A nanobody against a MerR family regulator

The binder, a nanobody, covered a surface of helices and adjoining loops on a MerR family transcriptional regulator from Propionibacteriaceae, where exposed hydrophobic side chains lay among polar ones. Nothing here was measured: all structures and outcomes were computed.

Target sequence: MASTLGIDMGDKVKADVSNATATMTIGRLAEATGASARSLRHYEANGLISAERDSSDYRRYRTGTIERVQRIRRLLGAGFNLAEVAILLPCMDEDPERIDICPQVAGVVHEKLDALLSQSRELAQQRDQIRALIA

Starting nanobody: EVQLVESGGGLVQPGGSLRLSCAASDYISSFLLMGWYRQAPGKGREFVAAILISGNTGYADSVKGRFTISRDNSKNTVYLQMNSLRAEDTAVYYCAARRSVYSPHYYWGQGTQVTVSS

Folding the sequences together gives this model.
Amino acid sequence: MASTLGIDMGDKVKADVSNATATMTIGRLAEATGASARSLRHYEANGLISAERDSSDYRRYRTGTIERVQRIRRLLGAGFNLAEVAILLPCMDEDPERIDICPQVAGVVHEKLDALLSQSRELAQQRDQIRALIA
Amino acid sequence: EVQLVESGGGLVQPGGSLRLSCAASDYISSFLLMGWYRQAPGKGREFVAAILISGNTGYADSVKGRFTISRDNSKNTVYLQMNSLRAEDTAVYYCAARRSVYSPHYYWGQGTQVTVSS
């Protein structure tokens, strides 16, 4: 039994294409990503995101910038600095949820992980020392 | 066409220093980042140091505290000061540049040999 309802594929496709090329203000980008406007300007100044200028010379960001800001924030939250983020971002081209680690920069990621594991051991030792003092 | 020309490599004893230079044919201010990679015999090319257009820098852990990347826009040149050199620093050092994070394309120099040997 056919459930065809005469749905117009043209409208859906047009909306998807229009949304893909849509731009937003810095305020909307901040709202969508949870990043402050100051952080977004900082990322832009460091070349991690880019804005187009509208006819009134205001910054406009493509909707695809939302995902890039989310990636930047994830990497910064993991403890990478801005230069390291800039090196790693191109290695994320094929999977937006993961870093496909380029061989040339794999050492940067492994060094960060090793540093974090060492810090975790130090924190556990400090925790145990405090526990012993108050036991 | 972007050309990057490295110079300053050579033979040096352990503990010694070298300063590498990378002259660019295009304004270095037109690149998001410039940096240095190295390749030891039989190994893949690996990251050493980078400097962003903003002046922020990043280093591989193996070189932190020993190597310093800098730039001079007036000479259109990026430098790598290498101090306290070790045998494991022996490699061909390549200057690299990238226009933006939206492109994976690197421009590469021809490389300069650094040999640390007693």
């Amino acid at each position: 039994m056919a459930s065809t309802l005469g749905i117009d594929m043209g409208d859906k496709v047009k909306a998807d294409v229009s949304n893909a090329t849509a731009t937003m203000t810095i305020g909307r980008l901040a709202e969508a990503t949870g990043a402050s406007a100051r952080s977004l300007r900082h990322y832009e100044a460091n070349g991690l995101i880019s804005a187009e200028r509208d006819s009134s010379d205001y910054r406009r960001y493509r909707t695809g910038t939302i995902e890039r800001v989310q990636r930047i924030r994830r990497l910064l939250g993991a403890g990478f600095n801005l230069a390291e983020v800039a090196i790693l971002l191109p290695c994320m081209d094929e999977d937006p949820e993961r870093i496909d680690i380029c061989p040339q920069v794999a050492g940067v990621v492994h060094e960060k992980l090793d540093a974090l594991l060492s810090q975790s051991r130090e924190l556990a030792q400090q925790r145990d020392q405090i526990r012993a003092l108050i036991a | 066409e972007v050309q990057l020309v490295e110079s300053g490599g050579g033979l040096v004893q352990p503990g010694g220093s070298l300063r590498l230079s990378c002259a660019a044919s295009d304004y270095i201010s037109s690149f998001l980042l410039m940096g240095w990679y190295r390749q030891a015999p039989g190994k893949g090319r690996e990251f050493v140091a980078a400097i962003l257009i903003s002046g922020n820098t990043g280093y591989a852990d193996s070189v932190k505290g020993r190597f310093t990347i800098s730039r001079d826009n007036s000479k259109n040149t990026v430098y790598l000061q290498m101090n306290s050199l070790r045998a494991e620093d022996t490699a061909v050092y390549y200057c690299a540049a990238r226009r933006s994070v939206y492109s994976p394309h690197y421009y590469w120099g021809q490389g300069t040999q650094v040999t640390v040997s007693s």

Numbering runs sequentially along each chain, not by an antibody scheme. Every substitution was in the binder and was made on the current lead, initially the starting design.

The first variant combined L32E in CDR1, L52Y in CDR2 and V101D in CDR3. L32 had touched target G47, L52 target L82, A83 and A86, and V101 target L48, R68, A86 and L89. The predicted call was much reduced binding. No reliable pose emerged, perhaps because two acids replaced nonpolar contacts.

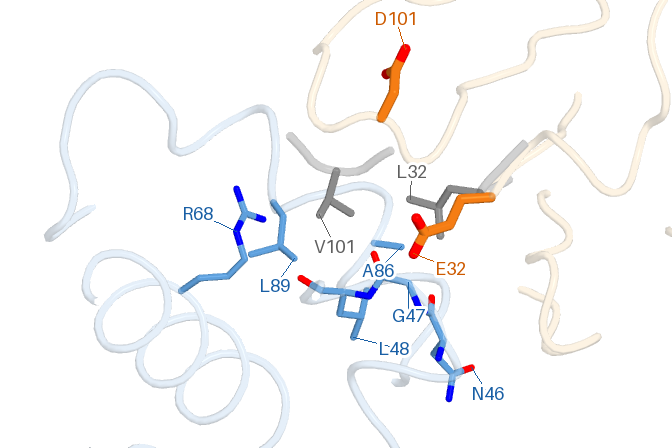
V101D and L32E overlaid on the earlier pose near target G47, L48, R68 and L89, with old side chains gray, new ones orange and target residues blue. These views use one predicted model apiece and draw its polar contacts as dashes; some don't hold up in repeat predictions, and the text doesn't count them.

Next came L52E, N56K and R98K. L52 had rested on the target's L82 patch, N56 (CDR2) had hydrogen-bonded to target N46, and R98 (CDR3) to the backbone of target A86. The variant was predicted to be far less able to bind. Its placement was uncertain; glutamate probably suited the nonpolar patch poorly.

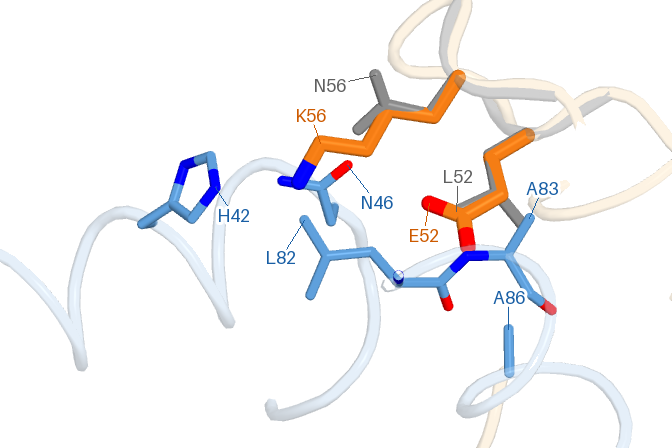
L52E and N56K overlaid on the earlier pose near target N46, L82, A83 and A86.

V101W alone enlarged the valine lying among target L48, R68, A86 and L89. Predicted affinity declined. Tryptophan hydrogen-bonded to the target's L48 backbone and reached P90 but lost A86, suggesting that the ring fitted this site less well than valine.

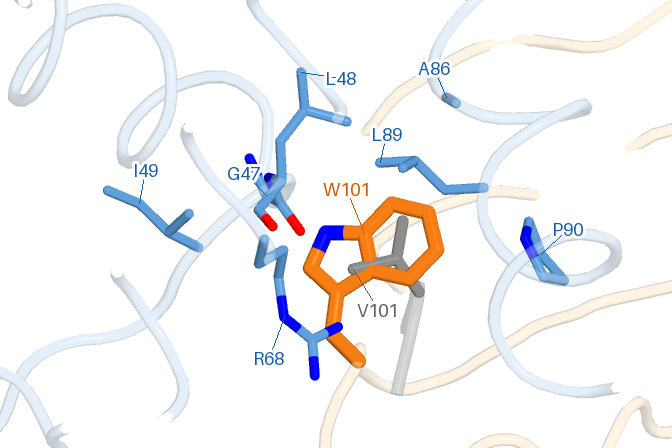
V101W among target L48, R68, A86, L89 and P90.

L32F, L52P and N56H replaced residues touching target G47, the L82 patch and N46, respectively. The modelled hold became far looser. No dependable complex formed, and proline may have distorted CDR2.

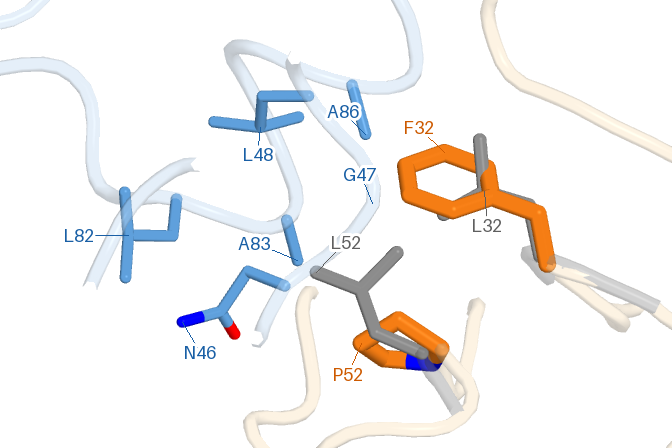
L52P and L32F overlaid on the earlier pose near target G47, L82, A83 and A86.

G58A in CDR2 came with S103L and P104D in CDR3. G58 had grazed target A83, P104 had grazed target P90, and S103 had no steady partner. The variant was predicted to enhance affinity and became the current lead. A58 sat against target A83 and E84, L103 brushed target S50, and D104 made no lasting contact. Binder L33 and F47 gained target I87 and V105, respectively, although the N56 and R98 hydrogen bonds disappeared. Closer nonpolar packing plausibly helped, but no substitution was isolated.

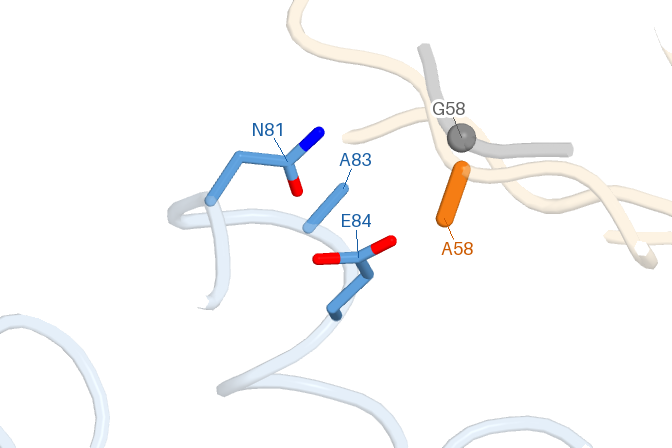
G58A beside target N81, A83 and E84.

L33R, V101L and L103A followed. L33 (CDR1) had lain on target A86 and I87, V101 against target G47, L48, A86, L89 and P90, and L103 lightly on target S50. Predicted binding suffered greatly, with no trustworthy pose. Charge beside target I87 or crowding at binder position 101 could have been responsible.

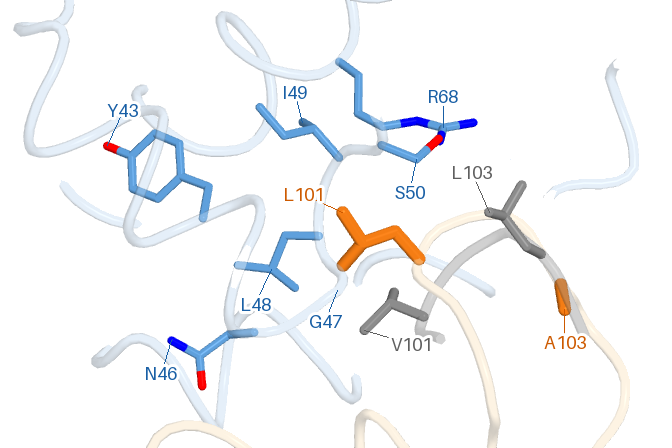
V101L and L103A overlaid on the earlier pose near target G47, L48, S50 and R68.

Another variant carried L32A, S54N and Y102H. L32 had touched target N46 and G47, S54 (CDR2) had hydrogen-bonded to N46, and Y102 (CDR3) had met target L48, R68, L89 and D93. The predicted call was essentially unchanged binding, and the lead stayed. A32 made only faint contact, N54 kept a backbone hydrogen bond to target N46, and H102 touched target I49 and R68 and bonded to S50. Gains and losses may have cancelled.

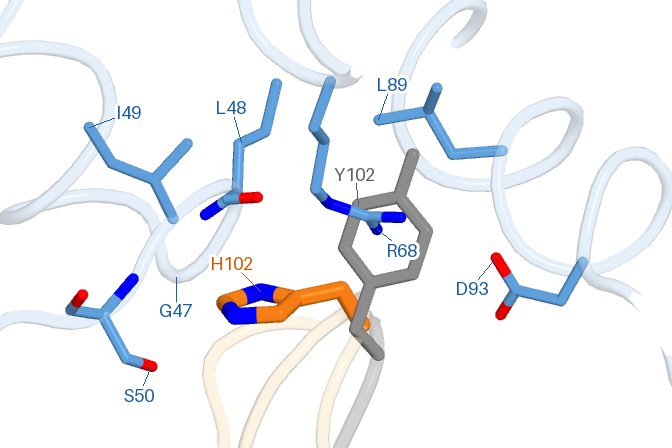
Y102H near target L48, I49, S50 and R68.

I53Q, S54N and L103D altered the CDR2 isoleucine grazing target A45 and N46, the serine bonded to N46, and the leucine brushing target S50. The variant was expected to be far less able to bind. Q53 and D103 found no steady partners, N54 bonded to target N46 without the backbone bond, and binder L52 lost target N46 and L82. Removing two hydrophobic side chains may have loosened the packing.

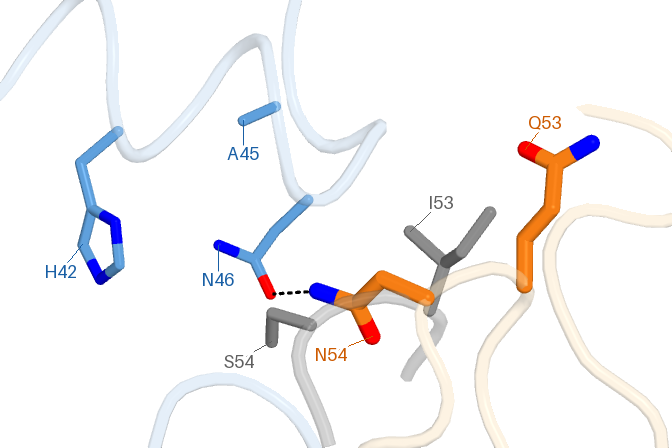
S54N and I53Q near target H42, A45 and N46.

L52Y was paired with S100G and L103N in CDR3. L52 had contacted target N46, L82, A83 and A86, while S100 and L103 had skimmed target G47 and S50. Computed affinity declined steeply, and the binder had no settled position. Tyrosine was possibly too bulky, and glycine may have made CDR3 more flexible.

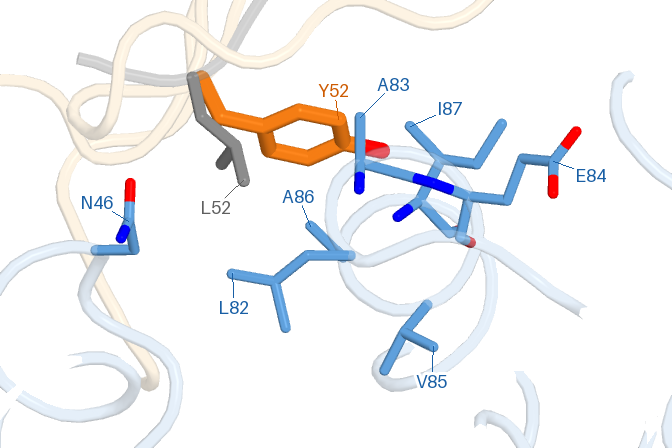
L52Y overlaid on the earlier pose near target N46, L82, A83 and A86.

L52V, S54N and Y102N changed the leucine on the target's L82 patch, the serine bonded to target N46, and the tyrosine beside target R68. The predicted hold was much looser, with no credible pose. Since S54N had been tolerated once, the shortened side chains at 52 and 102 seemed likelier causes.

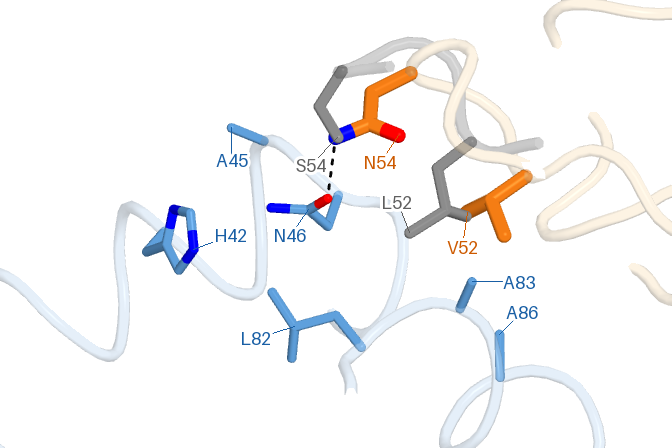
L52V and S54N near target N46, L82, A83 and A86.

S54Q, A58L and Y102F replaced the binder's partners for target N46, for A83 and E84, and for L48, R68, L89 and D93, respectively. The prediction classed the variant as strongly affinity-reducing. It could not be placed reliably, so no contacts explained the loss.

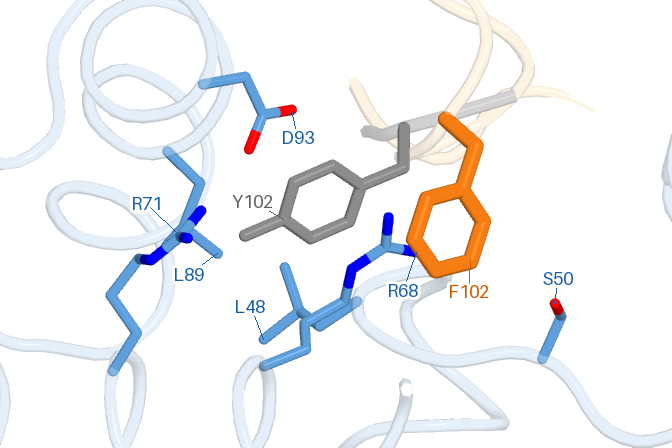
Y102F overlaid on the earlier pose near target L48, R68, L89 and D93.

L32P alone changed the leucine against target N46 and G47. Predicted binding improved, and this became the current lead. Proline kept both contacts and binder I53 settled against target N46, although L52 lost target A86 and V101 lost target G47. The ring may have stiffened CDR1 in a suitable shape.

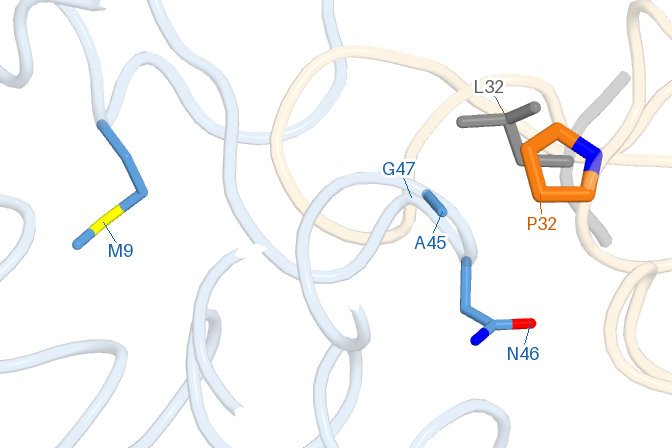
L32P beside target A45, N46 and G47.

L33M, L52I and A58L swapped nonpolar residues that had touched target A86 and I87; N46, L82 and A83; and A83 and E84, respectively. The predicted call was reduced binding. L58 reached target I87, but M33 only grazed it, I52 lost target L82, and binder R98 approached the like-charged target R68. Shape apparently mattered as well as hydrophobicity.

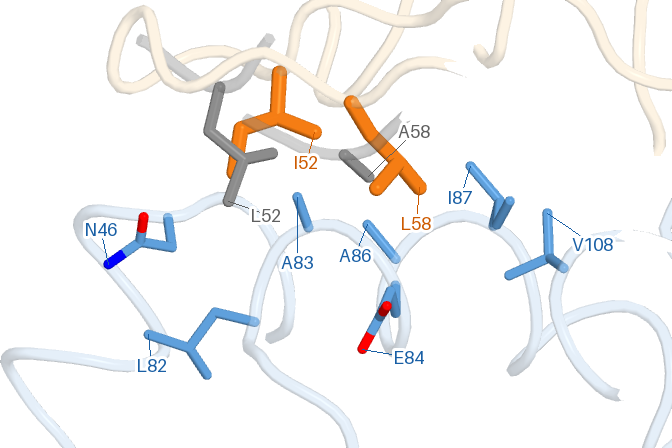
L52I and A58L near target L82, A83, E84 and I87.

L52E, T57N and R98G altered the leucine on the target's L82 patch, a CDR2 threonine with a backbone hydrogen bond to target N81, and the arginine against target P90. The variant was predicted to be much less able to bind. No convincing pose remained, again consistent with a cost for charge on that patch.

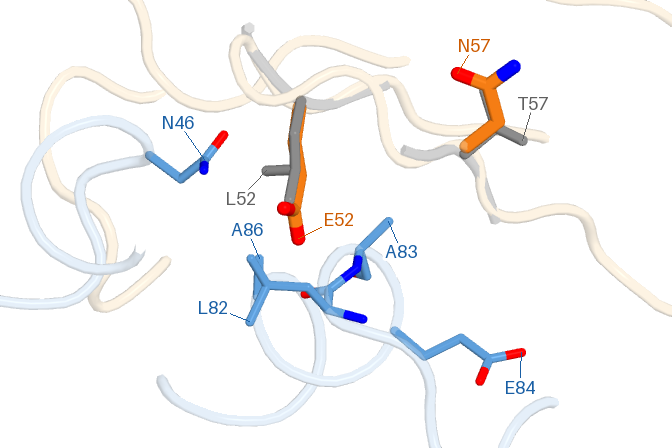
L52E and T57N overlaid on the earlier pose near target N46, L82, A83 and E84.

S54N, N56D and Y102H were then combined. S54 had bonded to target N46, N56 had brushed target H42, L82 and A83, and Y102 had touched target L48 and R68. Predicted affinity improved, making this the current lead. N54 kept the backbone bond to target N46, D56 met target N81 and A83 and bonded to the L82 backbone, and H102 had no steady contact. The binder's framework also gained a backbone bond from D61 to target G107. D56 was a plausible contributor, its carboxylate suited to accepting a backbone hydrogen bond, but it was never tested alone.

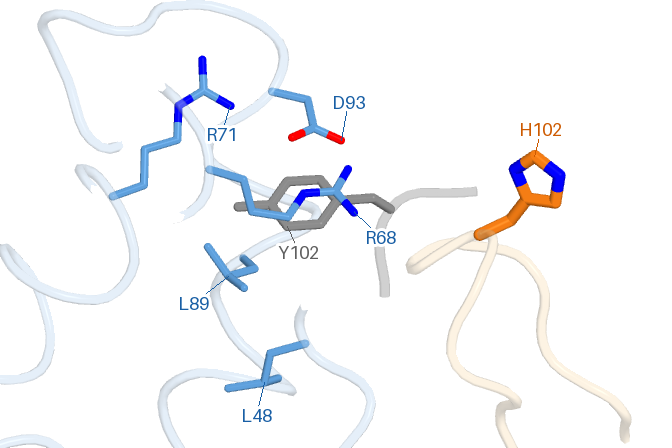
Y102H near target L48, R68, L89 and D93.

That design was the best overall, with a confidently modelled interface and far better predicted binding than the start. It carried L32P, S54N, N56D, G58A, Y102H, S103L and P104D.

Final sequence: EVQLVESGGGLVQPGGSLRLSCAASDYISSFPLMGWYRQAPGKGREFVAAILINGDTAYADSVKGRFTISRDNSKNTVYLQMNSLRAEDTAVYYCAARRSVHLDHYYWGQGTQVTVSS

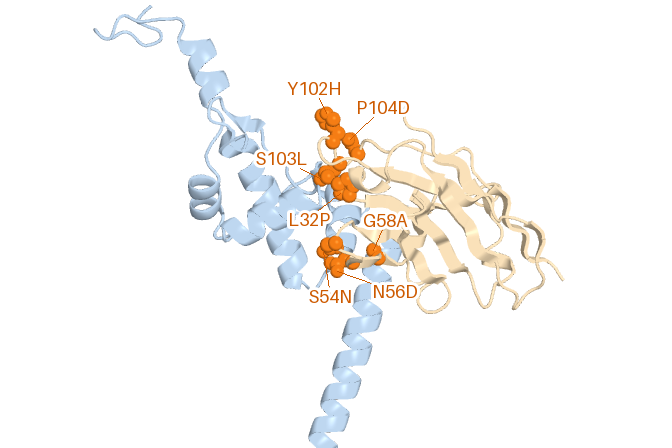
The whole final complex, with the target pale blue, the binder pale orange and side chains that differ from the start as orange spheres.

The predictions favored well-fitted nonpolar side chains over the target's L82–I87 stretch: binder L52 on L82 and A83, L33 on A86 and I87, a small A58 on A83 and E84, and framework F47 on I87, V105 and V108. Around these they favored proline at binder position 32 against target N46 and G47, and hydrogen bonds from binder N54 to target N46, D56 to L82, T57 to N81 and R98 to A86. In CDR3, L103 ended up against target R68 and L89, position 102 tolerated histidine, and valine remained preferred at 101 despite making no notable contact in the final model.

The predictions argued against bulk at binder position 101, charge at 33 and replacing L52, since every variant that changed it fared worse. Only L32P and V101W were tested singly, so the other preferences rested on combined substitutions and modelled contacts.